A methionine, set in a helix among leucines and isoleucines, was the most distinctive residue of the site. It belonged to a DUF3168 domain-containing protein from Gammaproteobacteria, the target for a nanobody of 114 residues.

Target sequence: MAHPYESLFALPSMVRNLMHGYILRDTPDADSLDYERMARVPDDWVPAGPRYADLVWCIPFRVETEDAPPGPTHLIVVLKFVDEVVEDIGERLSRHAASLQREVVRRRAFGAPDTPPVVAPIVVYNGPEPWDAPGGVRV

Starting nanobody: QVQLVESGGGLVQAEGSLRLSCLVSGDVFFVNEIGWYRQAPGKQREFVARITSTGTTDYADSVRGRFTISKDNSKKTLYLQMGSLQPEDTAVYYCRLVSVARYWGQGTQVTVSS

Structure prediction before any mutation:
């Protein structure tokens, strides 16, 4: 059964709001992302075993001047939506993220292998209990 | 907030050695890359060495064989062991960590005299 937030964060504007309002709040990195060019990453790039996330987006970084060192050109956001505490959520999401990064390198996607993308697992928690989810934000 | 604090820079004679440290403070959930960059006067900042998300190490060709990157997760510290130093290695060395956001330290000066 799909979590209600899956439909909501299928909207790029909601992903932008998540990044600006919570994840990258008060950092210049929020402005470095090109949300107009973001795209879904297919779920089947990660085998069923490590697959855990609900929604995966790829967001290009905006083009910078040549005075910055070479680095990643894309951010991949790996979103998991939960409404209750999950003890091993960090380990499960990390396995998904690592498997995805290997597949991205194999496919030579998103700047890999020369500049592999940043992969960022994010927990979005909306449950009633107080919980500091690893890599998470409470909404 | 994640902070990176470099230390260990200084003045060293050619053919000498130096060890840089970078202390990582704050909570970091998933590390995509942690490494060292450097910037010589009048030049662009350049890659030196990194530890990737899969745990492998990468080096710039100019330092391969002379520099060794390592980390101690229990101390949350990244190291750069620099050997056979030459005047061309003179630069400000920066620690960089990439997770969701990209973090830089303030840098530490390394000066190699001939």
């Amino acid at each position: 059964m799909a979590h209600p937030y899956e439909s909501l964060f299928a909207l790029p504007s909601m992903v932008r709001n998540l990044m600006h309002g919570y994840i990258l709040r008060d950092t210049p990195d929020a402005d470095s992302l090109d949300y107009e060019r973001m795209a879904r990453v297919p779920d089947d790039w990660v085998p069923a075993g490590p697959r855990y996330a609900d929604l995966v987006w790829c967001i290009p970084f905006r083009v910078e001047t040549e005075d910055a060192p070479p680095g990643p050109t894309h951010l991949i956001v790996v979103l998991k939506f939960v409404d209750e505490v999950v003890e091993d959520i960090g380990e499960r999401l990390s396995r998904h993220a690592a498997s995805l990064q290997r597949e991205v390198v194999r496919r030579r996607a998103f700047g890999a292998p020369d500049t592999p993308p940043v992969v960022a697992p994010i927990v979005v928690y909306n449950g009633p209990e107080p919980w500091d989810a690893p890599g998470g934000v409470r909404v | 907030q994640v902070q990176l604090v470099e230390s260990g820079g200084g003045l060293v004679q050619a053919e000498g050695s130096l060890r840089l440290s970078c202390l990582v403070s704050g909570d970091v959930f998933f590390v995509n890359e942690i490494g060292w960059y450097r910037q010589a006067p009048g030049k662009q900042r350049e890659f030196v060495a990194r530890i990737t998300s899969t745990g492998t190490t990468d080096y710039a060709d100019s330092v391969r064989g002379r520099f060794t990157i390592s980390k101690d997760n229990s101390k949350k510290t990244l190291y750069l062991q620099m050997g056979s130093l030459q005047p061309e290695d003179t630069a400000v060395y920066y620690c960089r960590l990439v997770s969701v956001a990209r973090y830089w330290g303030q840098g530490t000066q390394v000066t190699v005299s001939s």

All structures and binding outcomes described here were computed, and none was measured. Each mutant was made from the template, meaning the best design so far, and every substitution was in the nanobody.

The first mutant, F30V+R102L, shrank an aromatic side chain in CDR1 and removed a positive charge from CDR3. The starting nanobody could not be placed reliably on the target, so none of its residues had assignable contacts. In summary, the prediction was a setback. The mutant could not be placed either, which left the cause unknown.

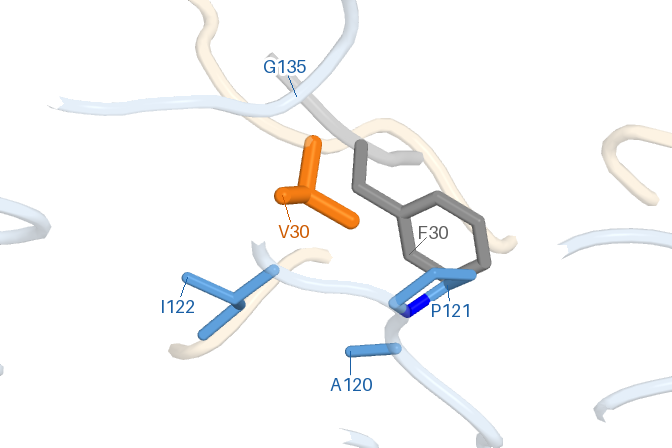
F30V is shown near target A120, P121, I122 and G135, with the old binder laid onto the new pose, the old side chain gray, the new one orange and target residues blue. The close-ups each come from a single predicted structure, whose polar contacts are dashed; the description keeps to bonds found in a majority of the models.

R96T+V100M exchanged a CDR3 arginine for a small polar residue and lengthened a hydrophobic side chain in the same loop. Predicted binding by this mutant trailed that of the template. No dependable pose emerged to explain why.

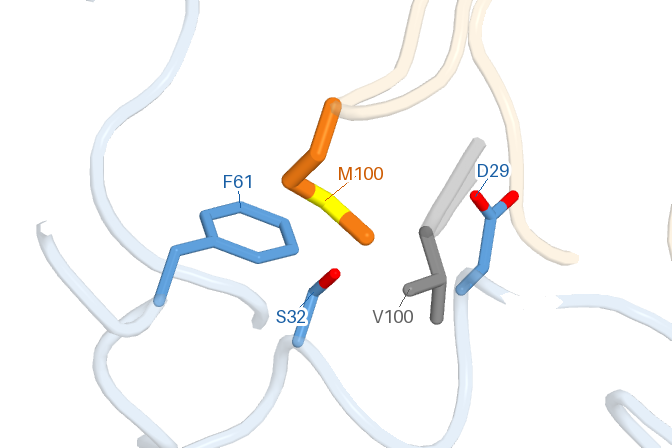
V100M is shown near target D29, S32 and F61, with the old binder laid onto the new pose.

S53Y+V98G put a phenolic ring in CDR2 and stripped a side chain from CDR3. With this pair introduced, the computed verdict for binding was impairment. The placement stayed uncertain. Glycine may have loosened the loop, but its effect could not be separated from that of tyrosine.

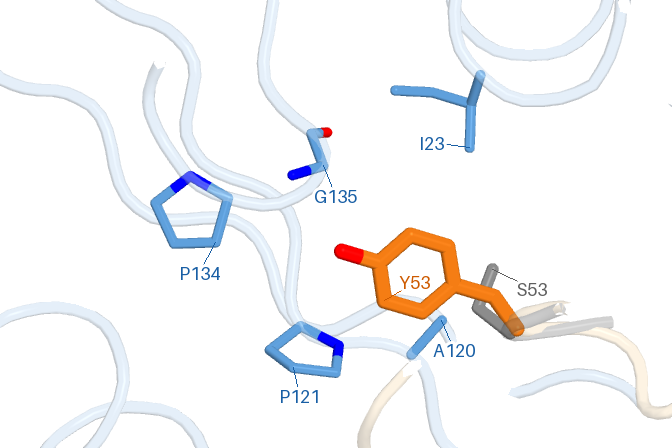
S53Y is shown near target I23, A120, P121, P134 and G135, with the old binder laid onto the new pose.

N32I+S99F replaced polar residues in CDR1 and CDR3 with hydrophobic ones. Following these substitutions, the target was expected to be bound less well than by the template. The added hydrophobic surface did not produce a settled pose.

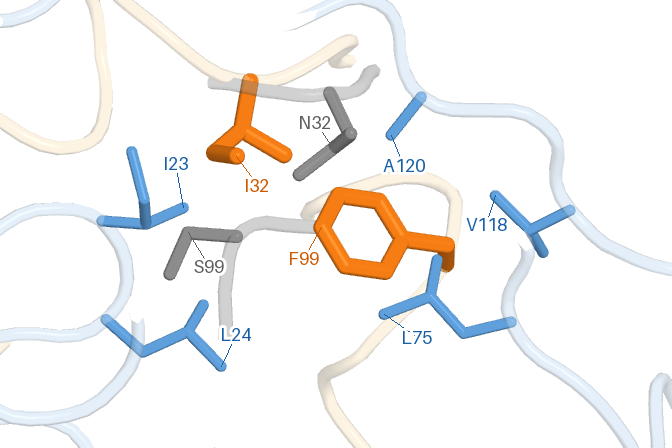
N32I+S99F is shown near target I23, L24, L75, V118 and A120, with the old binder laid onto the new pose.

V98I+A101H enlarged two CDR3 side chains, one by a methyl group and the other by an imidazole ring. Set against the template, the mutant was predicted to underperform. Its position on the target was too doubtful to support an explanation.

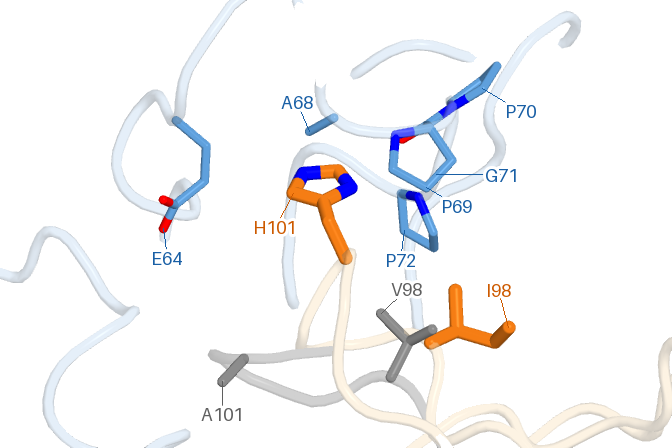
V98I+A101H is shown near target E64, P69 and P72, with the old binder laid onto the new pose.

S53H replaced a CDR2 serine, whose partners were unknown, with histidine. When it was introduced into the template, predicted binding improved greatly, and the mutant became the new template. The nanobody now had a defined pose, yet its H53 made no consistent contact with the target, so direct contacts did not explain the gain. An effect on loop conformation was one possibility. Tyrosine at this position had been tried only alongside V98G, which prevented a clean comparison of the two rings.

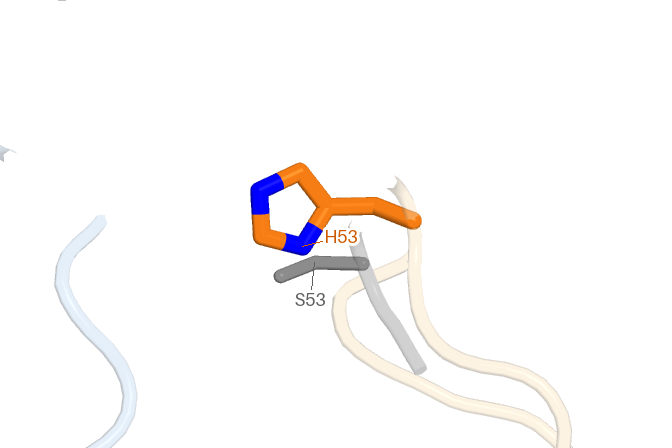
S53H is shown with the old binder laid onto the new pose and no target residue near enough to draw.

T54D+V100F altered a CDR2 threonine that had no regular partner and a CDR3 valine that rested against target M19, L24 and L75. The modelled result amounted to an improvement, and both substitutions were carried forward. F100 kept the valine's partners and also reached target I23, V77, A120 and I122, while D54 stayed unengaged. Elsewhere, nanobody R45 met target P69, and nanobody F29 lost contact with target I122. The larger ring probably filled the hydrophobic pocket between helix and strands more completely, although a contribution from D54 could not be excluded.

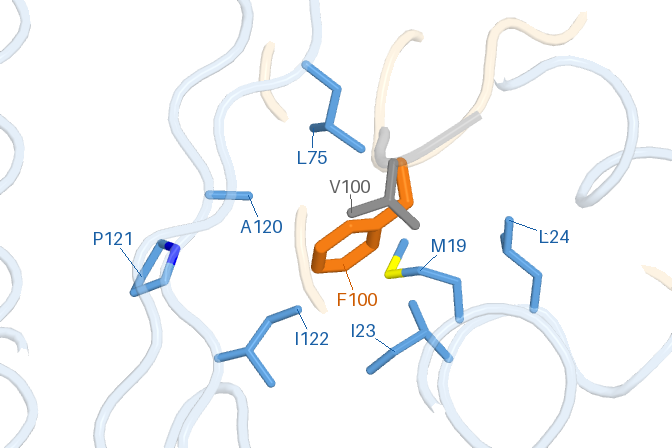
V100F is shown among target M19, I23, L24, L75, A120, P121 and I122.

F30L+S99A changed a CDR1 phenylalanine that lay along the target strand from V118 to P121, and a CDR3 serine that grazed target F61, L75 and V118. Computed binding by this mutant fell far behind that of the template, and the pose became unreliable. Leucine may have covered the strand less well than a flat ring did. That reading fitted the earlier mutant containing F30V, but neither substitution was tested alone.

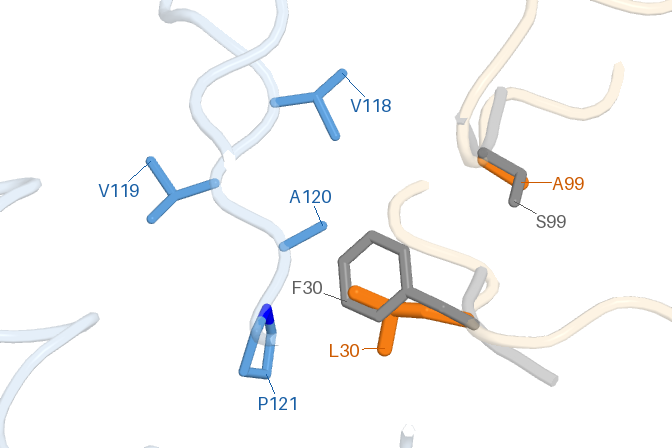
F30L+S99A is shown beside target V118, V119, A120 and P121, with the mutant laid onto the earlier design's pose.

E33L+R102K involved two charged residues. E33 in CDR1 leaned on target P72. R102 in CDR3 lay against target F61 and E64, formed a salt bridge with E64, and hydrogen-bonded to the target backbone at R62 and P72. Once the pair was introduced, the predicted verdict was severe impairment. The mutant had no trustworthy pose. Lysine retained the charge but lacked the flat guanidinium group that lets arginine donate several hydrogen bonds in one plane. This was a plausible cause, though the loss of E33 may also have mattered.

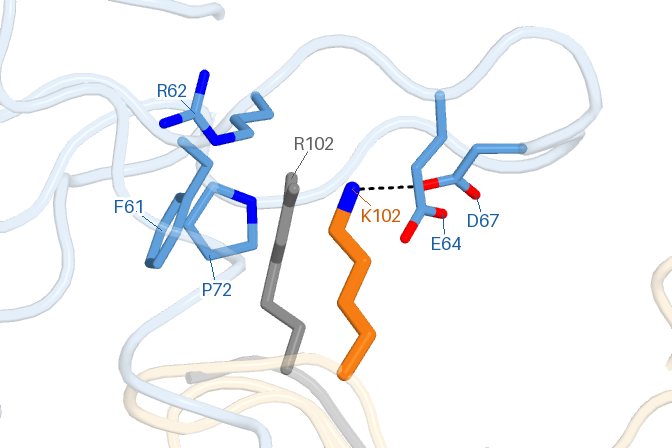
R102K is shown with target F61, R62, E64, D67 and P72.

T56S removed a methyl group from a CDR2 residue with no lasting target contact. After this substitution, the target was predicted to be bound about as well as by the template, which was retained. The serine was equally detached from the target, consistent with the neutral result.

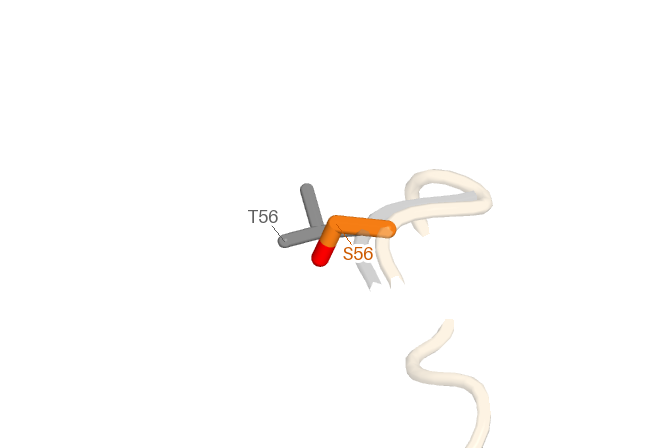
T56S is shown with no target residue near enough to draw.

F29W+S99N enlarged a CDR1 ring that sat against target I23 and G135, together with the serine that skimmed target F61, L75 and V118. In the computed standing, the mutant underperformed the template by a wide margin. W29 kept target I23 and traded G135 for V137, while N99 made the same faint contacts as serine. These modest shifts did not account for so large a loss, although one or both positions may have had little room for extra bulk.

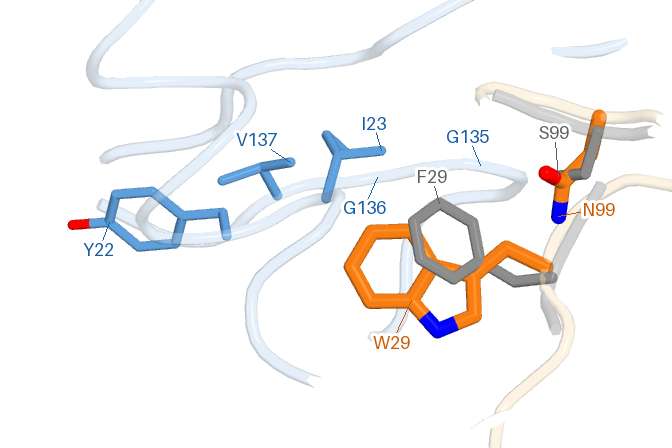
F29W+S99N is shown with target Y22, I23, G135, G136 and V137.

D27E+F29L lengthened a CDR1 aspartate that had no stable partner and replaced the ring lying on target I23 and G135. When these entered the template, modelled binding improved, and both were kept. E27 formed a salt bridge with target R25, presumably because the extra methylene brought its carboxylate within reach. L29 only brushed target I23 and G135 to V137, and nanobody F100 lost contact with target L24. The new ion pair may have outweighed the lighter packing, or the smaller leucine may itself have fitted better.

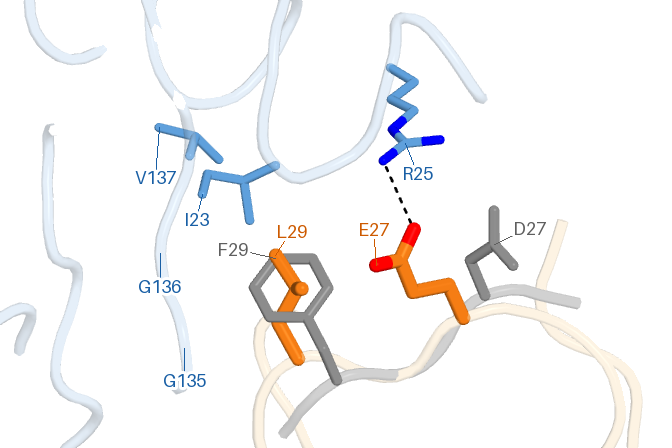
D27E+F29L is shown with target I23, R25, G135, G136 and V137.

E33I put a branched hydrocarbon in place of the CDR1 glutamate, which by now made only glancing contact with target P72. In sum, this was a predicted setback. Isoleucine touched P72 just as lightly, so the contacts offered no explanation. Taken with the mutant containing E33L, the result suggested that glutamate suited this position better than an aliphatic residue.

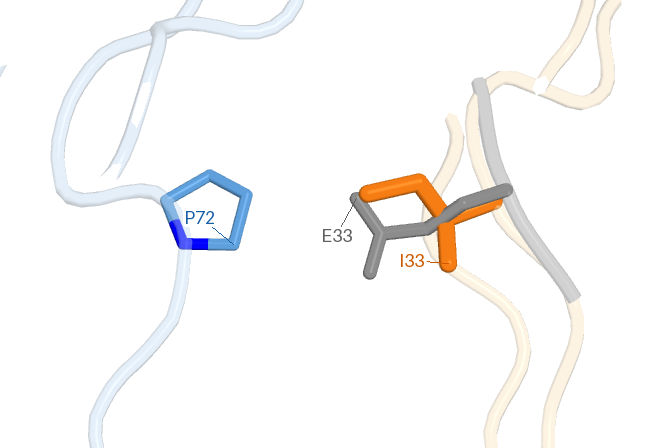
E33I is shown beside target P72.

E27D+A101V shortened the glutamate paired with target R25 and enlarged a CDR3 alanine that lightly touched target L24, D29, S32 and F61. Expected binding by the mutant fell short of that of the template. The salt bridge disappeared, while V101 settled against target L24 and L33. This supported the idea that position 27 needed the reach of glutamate, though crowding by valine could also have contributed.

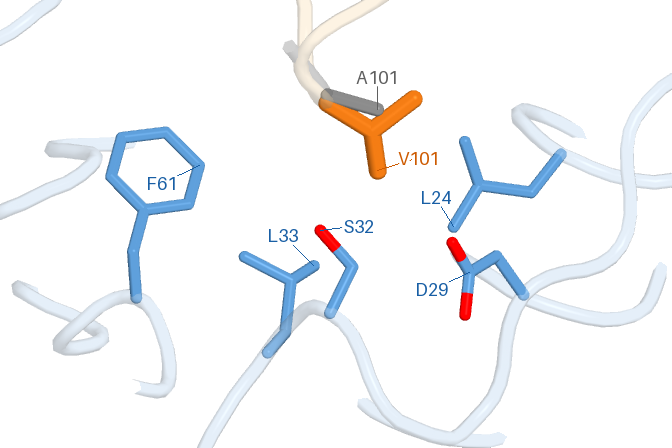
A101V is shown with target L24, D29, S32, L33 and F61.

F100T+Y103N replaced two CDR3 rings with small polar groups. F100 had nestled among target M19, I23, L75, V77, A120 and I122, and Y103 had rested on target D29. With both substitutions in place, the computed verdict was a large impairment. T100 still met target M19, I23 and L75 but no longer reached the others, and N103 formed a hydrogen bond to target D29. That bond probably could not repay the lost packing, particularly in the pocket around position 100.

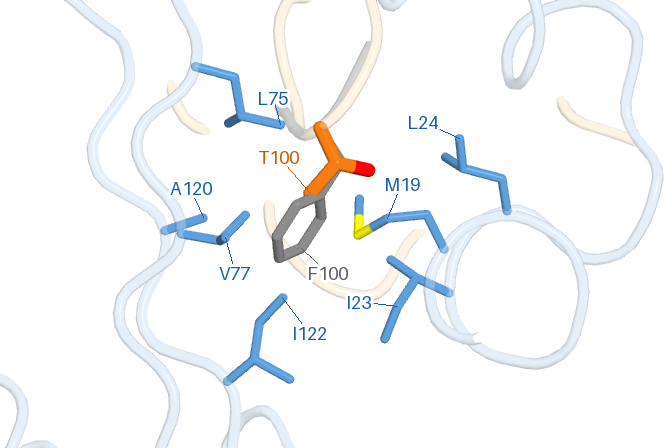
F100T is shown among target M19, I23, L24, L75, V77, A120 and I122.

The best design overall carried D27E+F29L+S53H+T54D+V100F. It was predicted to bind far better than the starting nanobody, through a confidently modelled interface.

Final nanobody: QVQLVESGGGLVQAEGSLRLSCLVSGEVLFVNEIGWYRQAPGKQREFVARITHDGTTDYADSVRGRFTISKDNSKKTLYLQMGSLQPEDTAVYYCRLVSFARYWGQGTQVTVSS

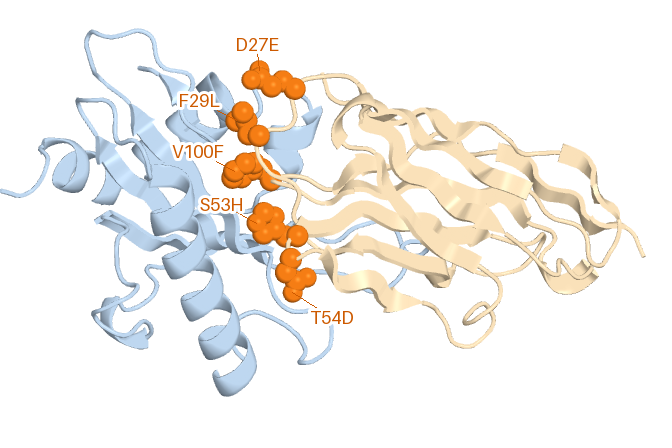
The whole final complex is shown with the target pale blue, the nanobody pale orange and the side chains that differ from the start as orange spheres.

For this target, the predictions favored a binder with two aromatic anchors: F100 in the pocket lined by target M19, I23, L75, V77, A120 and I122, and F30 along the target strand from V118 to P121. Complementary charges flanked them, with a glutamate at binder position 27 long enough to reach target R25, and binder R96 and R102 pairing with target E64. R102 also hydrogen-bonded to the target backbone. Framework residues Y37, R45 and W104 gathered around target P69, while binder N32 and Y103 lay against target V118 and D29, respectively. Histidine at binder position 53 was strongly favored despite having no consistent partner.

The predictions weighed against an aliphatic residue at binder position 33. On the less certain evidence of paired substitutions, they also weighed against shrinking either aromatic anchor, replacing R102 even with lysine, shortening E27, and adding bulk at positions 29, 99 or 101.